# Minibinder substitutions against an Aspergillus 3'-5' exonuclease domain-containing protein

Target (possibly one domain of the protein): MALQTATAAMQMIDSIGALEKLLNELDHQLHKPAALFLDVQTIDPGQDGSISIISLFVRPIKKVFLIDVLTLGDDAFTTTSLADNSLKLLLESPAVSKILFDVGNASASLFNHHGIRLNGIKDLQVMQLATQYPRALQAQAARLETCVEEDAPPPARALALWKQVHSTVSQLRVPAKGGSDAVFKERPLKQAILDYHLQNVLILPRLWVFYCDTLCKPANAFWRSMVFHTVRDRIRESTNPASAGGVDARRLGWSREFIETSKAGWNEDILLELQGIPMVDRCWLDPNFF

Starting 84-residue binder: DKKEEAVKALLKLKKFADEVFEDEKENDDDDEIPEEMLEELVKLIKEAKKKSKGALSKEKVDAFLFNMMGRFSPELIEKIEKKL

In silico complex, binder last:
Amino acid sequence: MALQTATAAMQMIDSIGALEKLLNELDHQLHKPAALFLDVQTIDPGQDGSISIISLFVRPIKKVFLIDVLTLGDDAFTTTSLADNSLKLLLESPAVSKILFDVGNASASLFNHHGIRLNGIKDLQVMQLATQYPRALQAQAARLETCVEEDAPPPARALALWKQVHSTVSQLRVPAKGGSDAVFKERPLKQAILDYHLQNVLILPRLWVFYCDTLCKPANAFWRSMVFHTVRDRIRESTNPASAGGVDARRLGWSREFIETSKAGWNEDILLELQGIPMVDRCWLDPNFF
Amino acid sequence: DKKEEAVKALLKLKKFADEVFEDEKENDDDDEIPEEMLEELVKLIKEAKKKSKGALSKEKVDAFLFNMMGRFSPELIEKIEKKL
């Protein structure tokens, strides 16, 4: 298993009652640092893009919840806790950090099917992009598998298992072999699909620790700002029907010209703040940014 | 008073660093910046750090300096760091 050693407990959330209990638990966890890691499993992205499962790892209690959006429908997002919170409010709140990998597809599906505008997102793919050196490598965002293997590999046996589970599910999805994303619609979930959901969310804290070790350094304040603005822009673009680029276009990194222009503007803003004119966005000053 | 002097030092540094960056971009990687420019850049960095100490937020000054430095080539950064 990953550097986080625990075998995390798992619970399927496929009823309103179970969801209410989860939401009540979350009311106690929301402001703890790095409390929520999530992964959104879509069906036929680029076409329908409906949501099968939202996997939520609640780090402070070391428990994974598989929220069955397919079964619950809109009730997954509108059900309320005793404190009148909901998954929709949690997902839309800038005050609640949610850590995930590659926000584009998740954001598009949540918006198109459930009217949810994500906020408070820490996107590990954009964080990885911000840590790349030399800067020419920042032209293309990396895939999850690459980040796991190169930046924060678990021990060799755990990595091999992780890759085997991914390969198994990938083969179930291949149309040339009679597969499809219909495997995600099946209930109860096949064990291979359960394992896939669990490991896709449980690997995220390992990446988080690795990228935070770099990005939290004072020297990387500019890159923290770049992460914040890029995530916000990717969410905005994912909800814009005029955006013609599709899923793969959302994985573009930063051009050298864009980075240099952003650096110059950011330094000008710092000088203005030092002169007493506050910056419009001060996200990089937040001591709890990560 | 001390804050105004510190900001002036950062502005002077920024202006000169922008000139150094443009010269480095216009030249081949084999053509190093003149030693006189390197020495002036180092002098301005030291002056800005000294005047900022106790007058400006260390976090903000450090963020400014590291971002400014990050625009230069790795070779130039190494030369600057050796002289600091």

The site was a mostly helical surface running from target Glu260 to Gln275, with Ala219, Phe222 and a loop bearing Arg282, Trp284 and Leu285 alongside. The binder met it mainly through helices 1 and 3.

Every structure and change in binding described here was predicted, not measured. Each variant was built on and compared with the incumbent, the best design up to then. Substitutions always refer to the binder.

## Lys60Trp + Pro74Met

Lys60, in helix 3, formed a salt bridge with target Glu273 and lay against Leu274, near the like-charged Arg282. Pro74, in helix 4, had no lasting contact. With both substitutions present, the predicted hold loosened sharply, and no reliable complex emerged. Losing the salt bridge may have mattered, but neither change was tested alone.

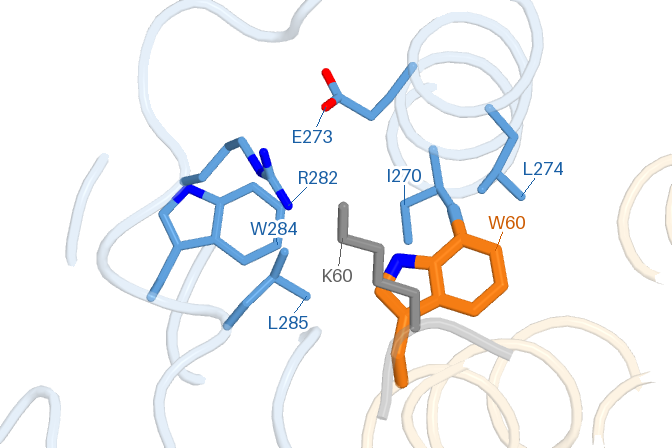
Lys60Trp near target Glu273, Leu274 and Arg282, with the old side chain gray, the new one orange and target residues blue. Each close-up shows one of several predicted models, with close polar atoms joined by dashes; the text goes by what most predictions agree on, which may be fewer bonds.

## Lys3Met

Lys3, in helix 1, only grazed target Leu274. Judged against the incumbent, this variant's modelled hold was far looser. Its placement became uncertain, which so marginal a contact did not explain.

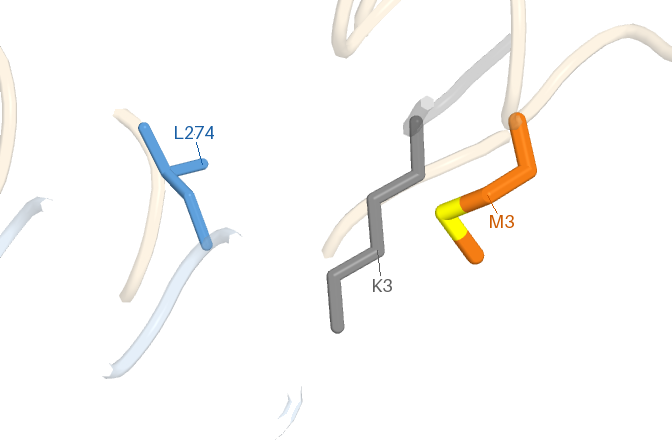
Lys3Met beside target Leu274.

## Leu56Gln + Asn67Leu

Leu56, in a loop, rested on target Leu274. Asn67, in helix 3, sat among target Phe222, Lys263, Trp266 and Asn267, hydrogen-bonding to Asn267 and the Lys263 backbone. The variant was expected to bind far less tightly than the incumbent and had no dependable docking. Leucine's side chain cannot hydrogen-bond, and glutamine makes a hydrophobic contact polar, so either change could have hurt.

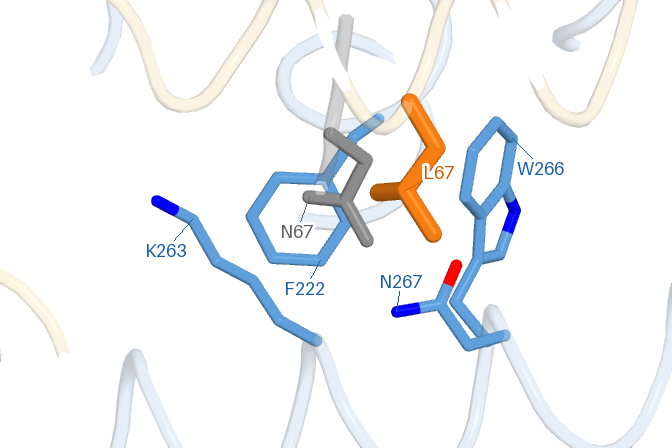
Asn67Leu among target Phe222, Lys263, Trp266 and Asn267.

## Phe64Asn + Phe66Lys

In helix 3, Phe64 covered target Asn267, Ile270 and Leu271, while Phe66 lay on Ala219. Once both were replaced, the computed grip weakened greatly, leaving the binder's position unresolved. Removing both rings probably cost buried nonpolar surface, though their shares could not be separated.

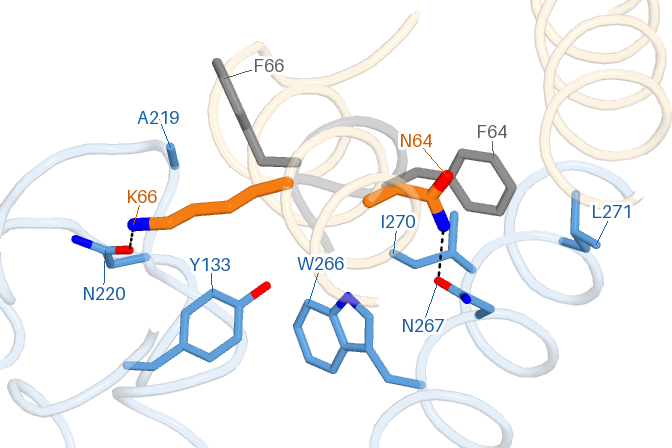
Phe64Asn + Phe66Lys near target Ala219, Asn267, Ile270 and Leu271.

## Lys3Ser + Lys60Asn

Lys3 brushed target Leu274, and Lys60 paired with Glu273. Against the incumbent, the predicted hold was much looser, with no trustworthy arrangement. Asparagine, like tryptophan, could not keep the salt bridge, but changing Lys3 alone had already been costly, so the cause remained open.

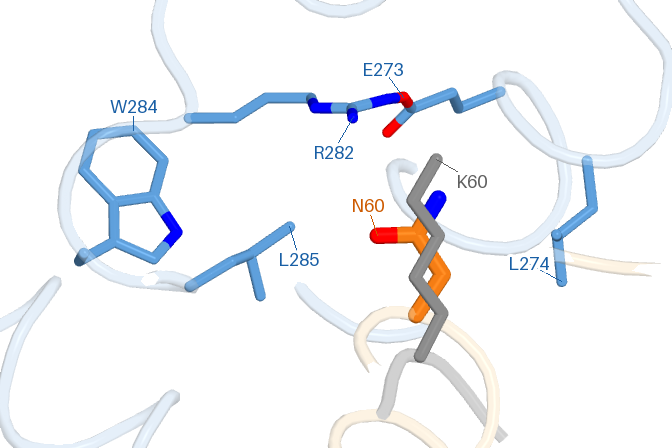
Lys60Asn near target Glu273, Leu274 and Arg282.

## Leu56Ile

Leu56 made a hydrophobic contact with target Leu274. The isoleucine variant was predicted to bind much less tightly and could not be placed reliably. Isoleucine is similarly hydrophobic but branches nearer the backbone, suggesting that this loop position depended on shape.

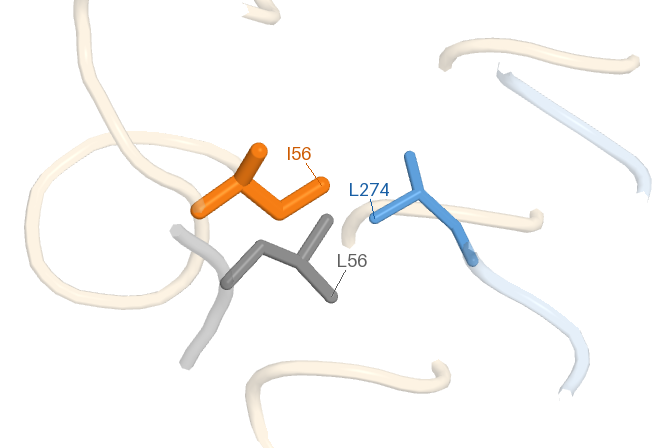
Leu56Ile beside target Leu274.

## Lys14Asn

Lys14, in helix 1, formed a salt bridge with target Glu268. With asparagine there, the modelled hold tightened. Asn14 gave up the bridge and settled against target Leu271. Exposed salt bridges often contribute little, and a shorter, neutral side chain may have fitted better. Lys14Asn was carried forward.

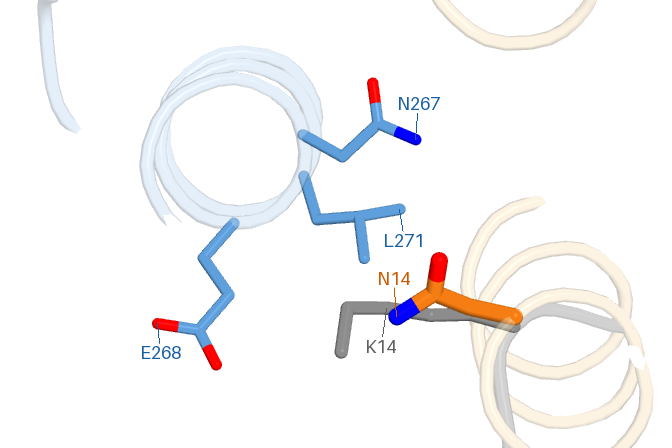
Lys14Asn near target Asn267, Glu268 and Leu271.

## Phe66Gln

In the new incumbent, Phe66 lay across target Pro218 and Ala219. By comparison, the glutamine variant's computed hold was far looser, and its docking was in doubt. A flexible polar side chain was probably a poor replacement for a ring on this nonpolar patch.

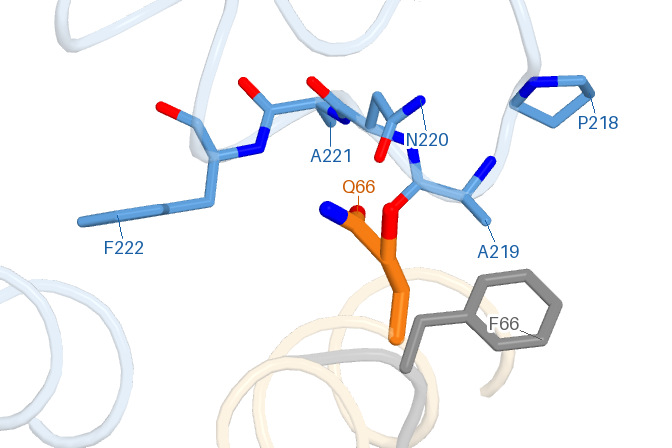
Phe66Gln near target Pro218, Ala219 and Phe222.

## Asn14Met + Asn67Leu

Asn14 touched target Leu271, and Asn67 hydrogen-bonded to Asn267 and the Lys263 backbone. The variant was expected to bind far more weakly than the incumbent, and no credible complex was found. Both variants containing Asn67Leu had now fared badly, hinting that those hydrogen bonds mattered, although it was never tested alone.

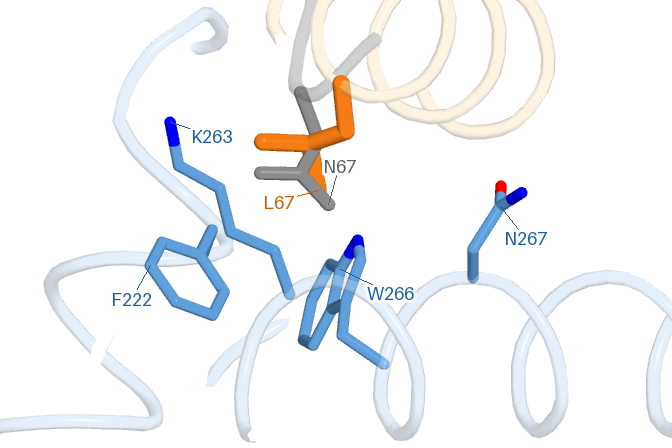
Asn67Leu with target Phe222, Lys263, Trp266 and Asn267.

## Arg71Ile

Arg71, at the end of helix 3, leaned on target Lys263. With isoleucine present, the predicted hold loosened greatly, and the binder had no well-defined position. The shorter, branched side chain may have lacked arginine's reach.

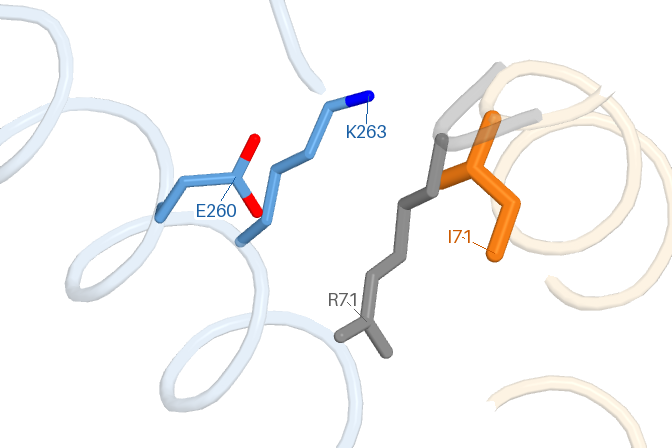
Arg71Ile near target Glu260 and Lys263.

## Phe64Val

Phe64 rested on target Asn267 and Leu271. Judged against the incumbent, the valine variant's modelled hold was far looser and its placement unreliable. Valine kept the hydrophobic character but, like the earlier asparagine, was probably too small to cover this surface.

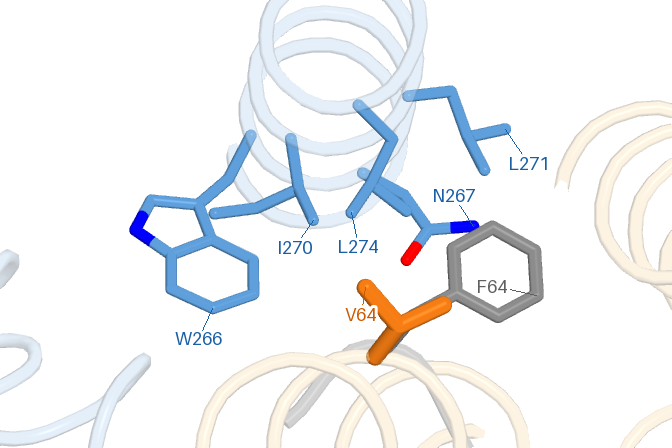
Phe64Val near target Asn267, Ile270 and Leu271.

## Asn14Phe + Phe66His

Asn14 contacted target Leu271, while Phe66 spanned Pro218 and Ala219. The variant was predicted to bind less tightly than the incumbent. Phe14 reached target Asn267 as well as Leu271, whereas His66 kept Ala219 but lost Pro218. Histidine's ring may have preserved some of what glutamine could not, but the decline could not be assigned to either substitution.

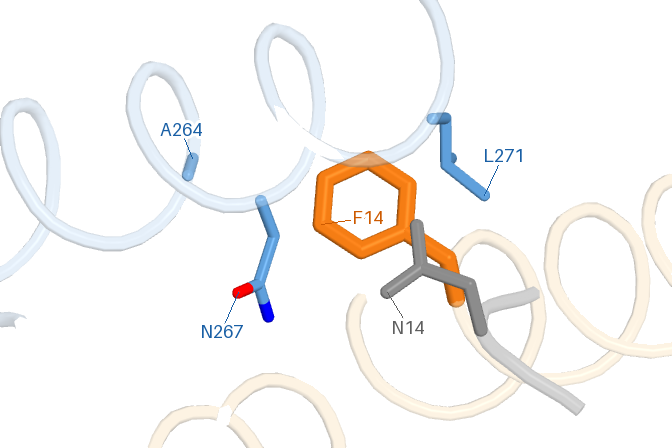
Asn14Phe near target Ala264, Asn267 and Leu271.

## Glu59Ile + Gly70Thr

In helix 3, Glu59 skimmed target Leu285, and the Gly70 backbone hydrogen-bonded to Lys263. With both substitutions present, the computed hold tightened. Ile59 remained at the margin of Leu285, and Thr70 hydrogen-bonded to Lys263. Binder Arg71 gained contact with target Ala264, while binder Val7 left Leu274. Threonine's hydroxyl could suit the lysine, but removing the charge at 59 might also have helped. Both were carried forward.

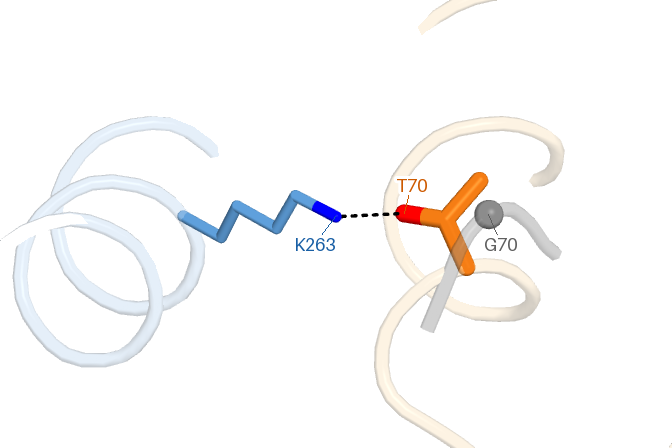
Gly70Thr beside target Lys263.

## Leu11Gln

Leu11, in helix 1, lay against target Leu271. Compared with the incumbent, the glutamine variant's predicted hold was firmer. Gln11 kept the same partner, so the contacts did not explain the gain. Possibly its methylenes covered the leucine while its amide tolerated solvent. Leu11Gln was carried forward.

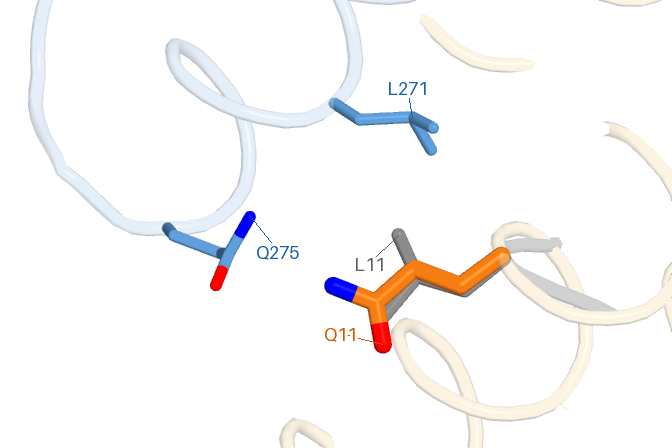
Leu11Gln near target Leu271 and Gln275.

## Met68Ser + Pro74Tyr

Met68, in helix 3, had slight contact with target Asn267, and Pro74 had no steady partner. The variant was expected to bind far less tightly than the incumbent. Ser68 hydrogen-bonded to Asn267, but the binder's Phe64 backbone lost its own bond to that residue, and Arg71 left target Ala264. Tyr74 found no lasting contact. Either substitution may have shifted helix 3.

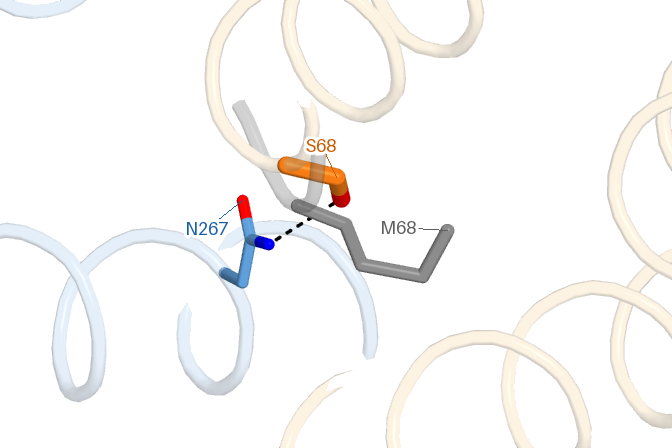
Met68Ser beside target Asn267.

## Thr70Tyr

Thr70 hydrogen-bonded to target Lys263. With tyrosine in its place, the modelled hold loosened sharply. Tyr70 made backbone hydrogen bonds with target Tyr133 and Lys263, and binder Val7 regained Leu274. However, binder Leu10, Lys60 and Phe64 lost, respectively, contact with target Leu271, contact with Trp284 and the bond to Asn267. The large ring probably displaced the binder where glycine and threonine had fitted.

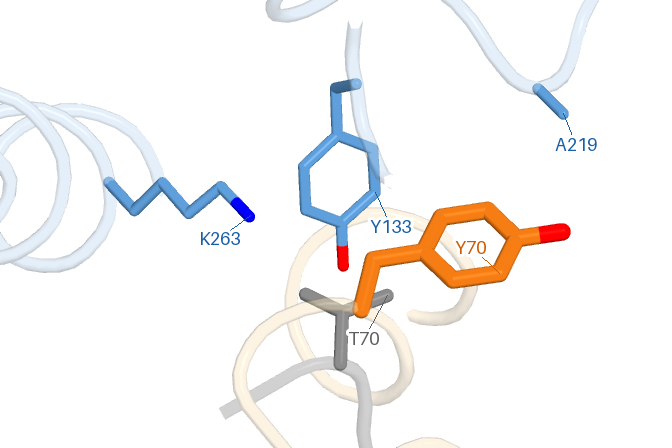
Thr70Tyr near target Tyr133, Ala219 and Lys263.

## Arg71Asn

Arg71 lay along target Lys263 and Ala264. Against the incumbent, this variant's computed hold was far looser. Asn71 scarcely reached Lys263, binder Lys60 left target Trp284, and the Phe64 backbone bond to Asn267 disappeared. Binder Lys25 gained a salt bridge to target Glu260, Phe66 reached Pro218, and Asp18 moved clear of the like-charged Glu268, evidently without compensating. As with isoleucine, lost length or positive charge may have been responsible.

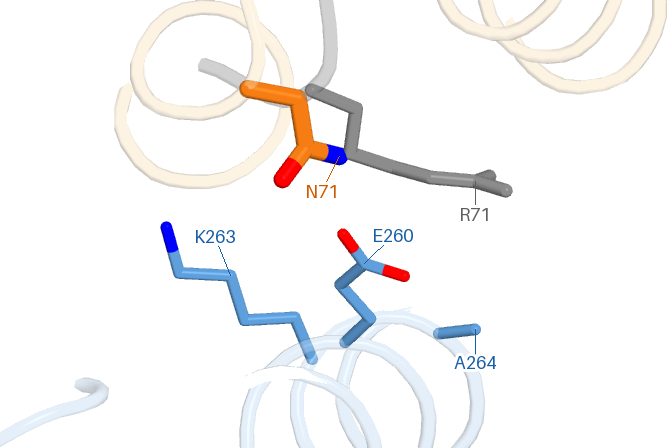
Arg71Asn near target Glu260, Lys263 and Ala264.

## The resulting design

The best design combined Leu11Gln + Lys14Asn + Glu59Ile + Gly70Thr. It was predicted to bind far better than the start, with a confidently modelled interface.

Its sequence: DKKEEAVKALQKLNKFADEVFEDEKENDDDDEIPEEMLEELVKLIKEAKKKSKGALSKIKVDAFLFNMMTRFSPELIEKIEKKL

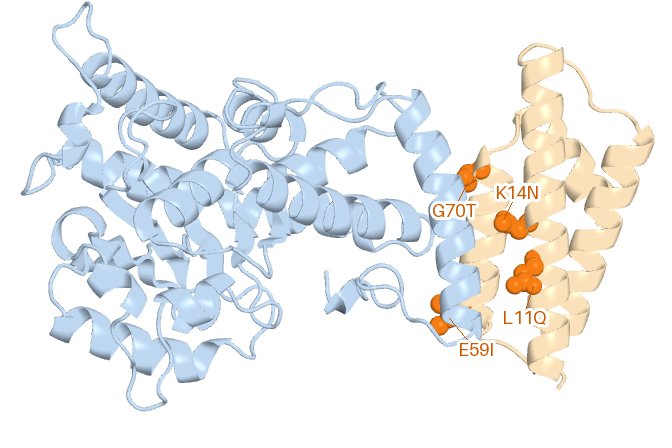
The whole final complex, with the target pale blue, the binder pale orange and side chains that differ from the start as orange spheres.

## What the predictions favored

Binder helix 3 carried most of the interface. The predictions favored large aromatic side chains at 64, over target Asn267, Ile270 and Leu271, and at 66, on Ala219. They also favored a long, basic arginine at 71 along Lys263 and Ala264, and a compact residue at 70, such as threonine, whose gain was shared with Ile59. Lys60 at target Glu273 and the hydrogen-bonding Asn67 appeared worth keeping, though both were changed only in pairs.

On helix 1, neutral amides at 11 and 14 were favored beside target Leu271, and the salt bridge to Glu268 was dispensable. Leu56 was preferred against target Leu274, and Lys3 was sensitive for unclear reasons.

The changes to avoid were shrinking 64 or 71, making 66 polar, adding a bulky ring at 70 and swapping Leu56 even for its isomer. A new hydrogen bond was no guarantee of better predicted binding when established contacts were lost with it.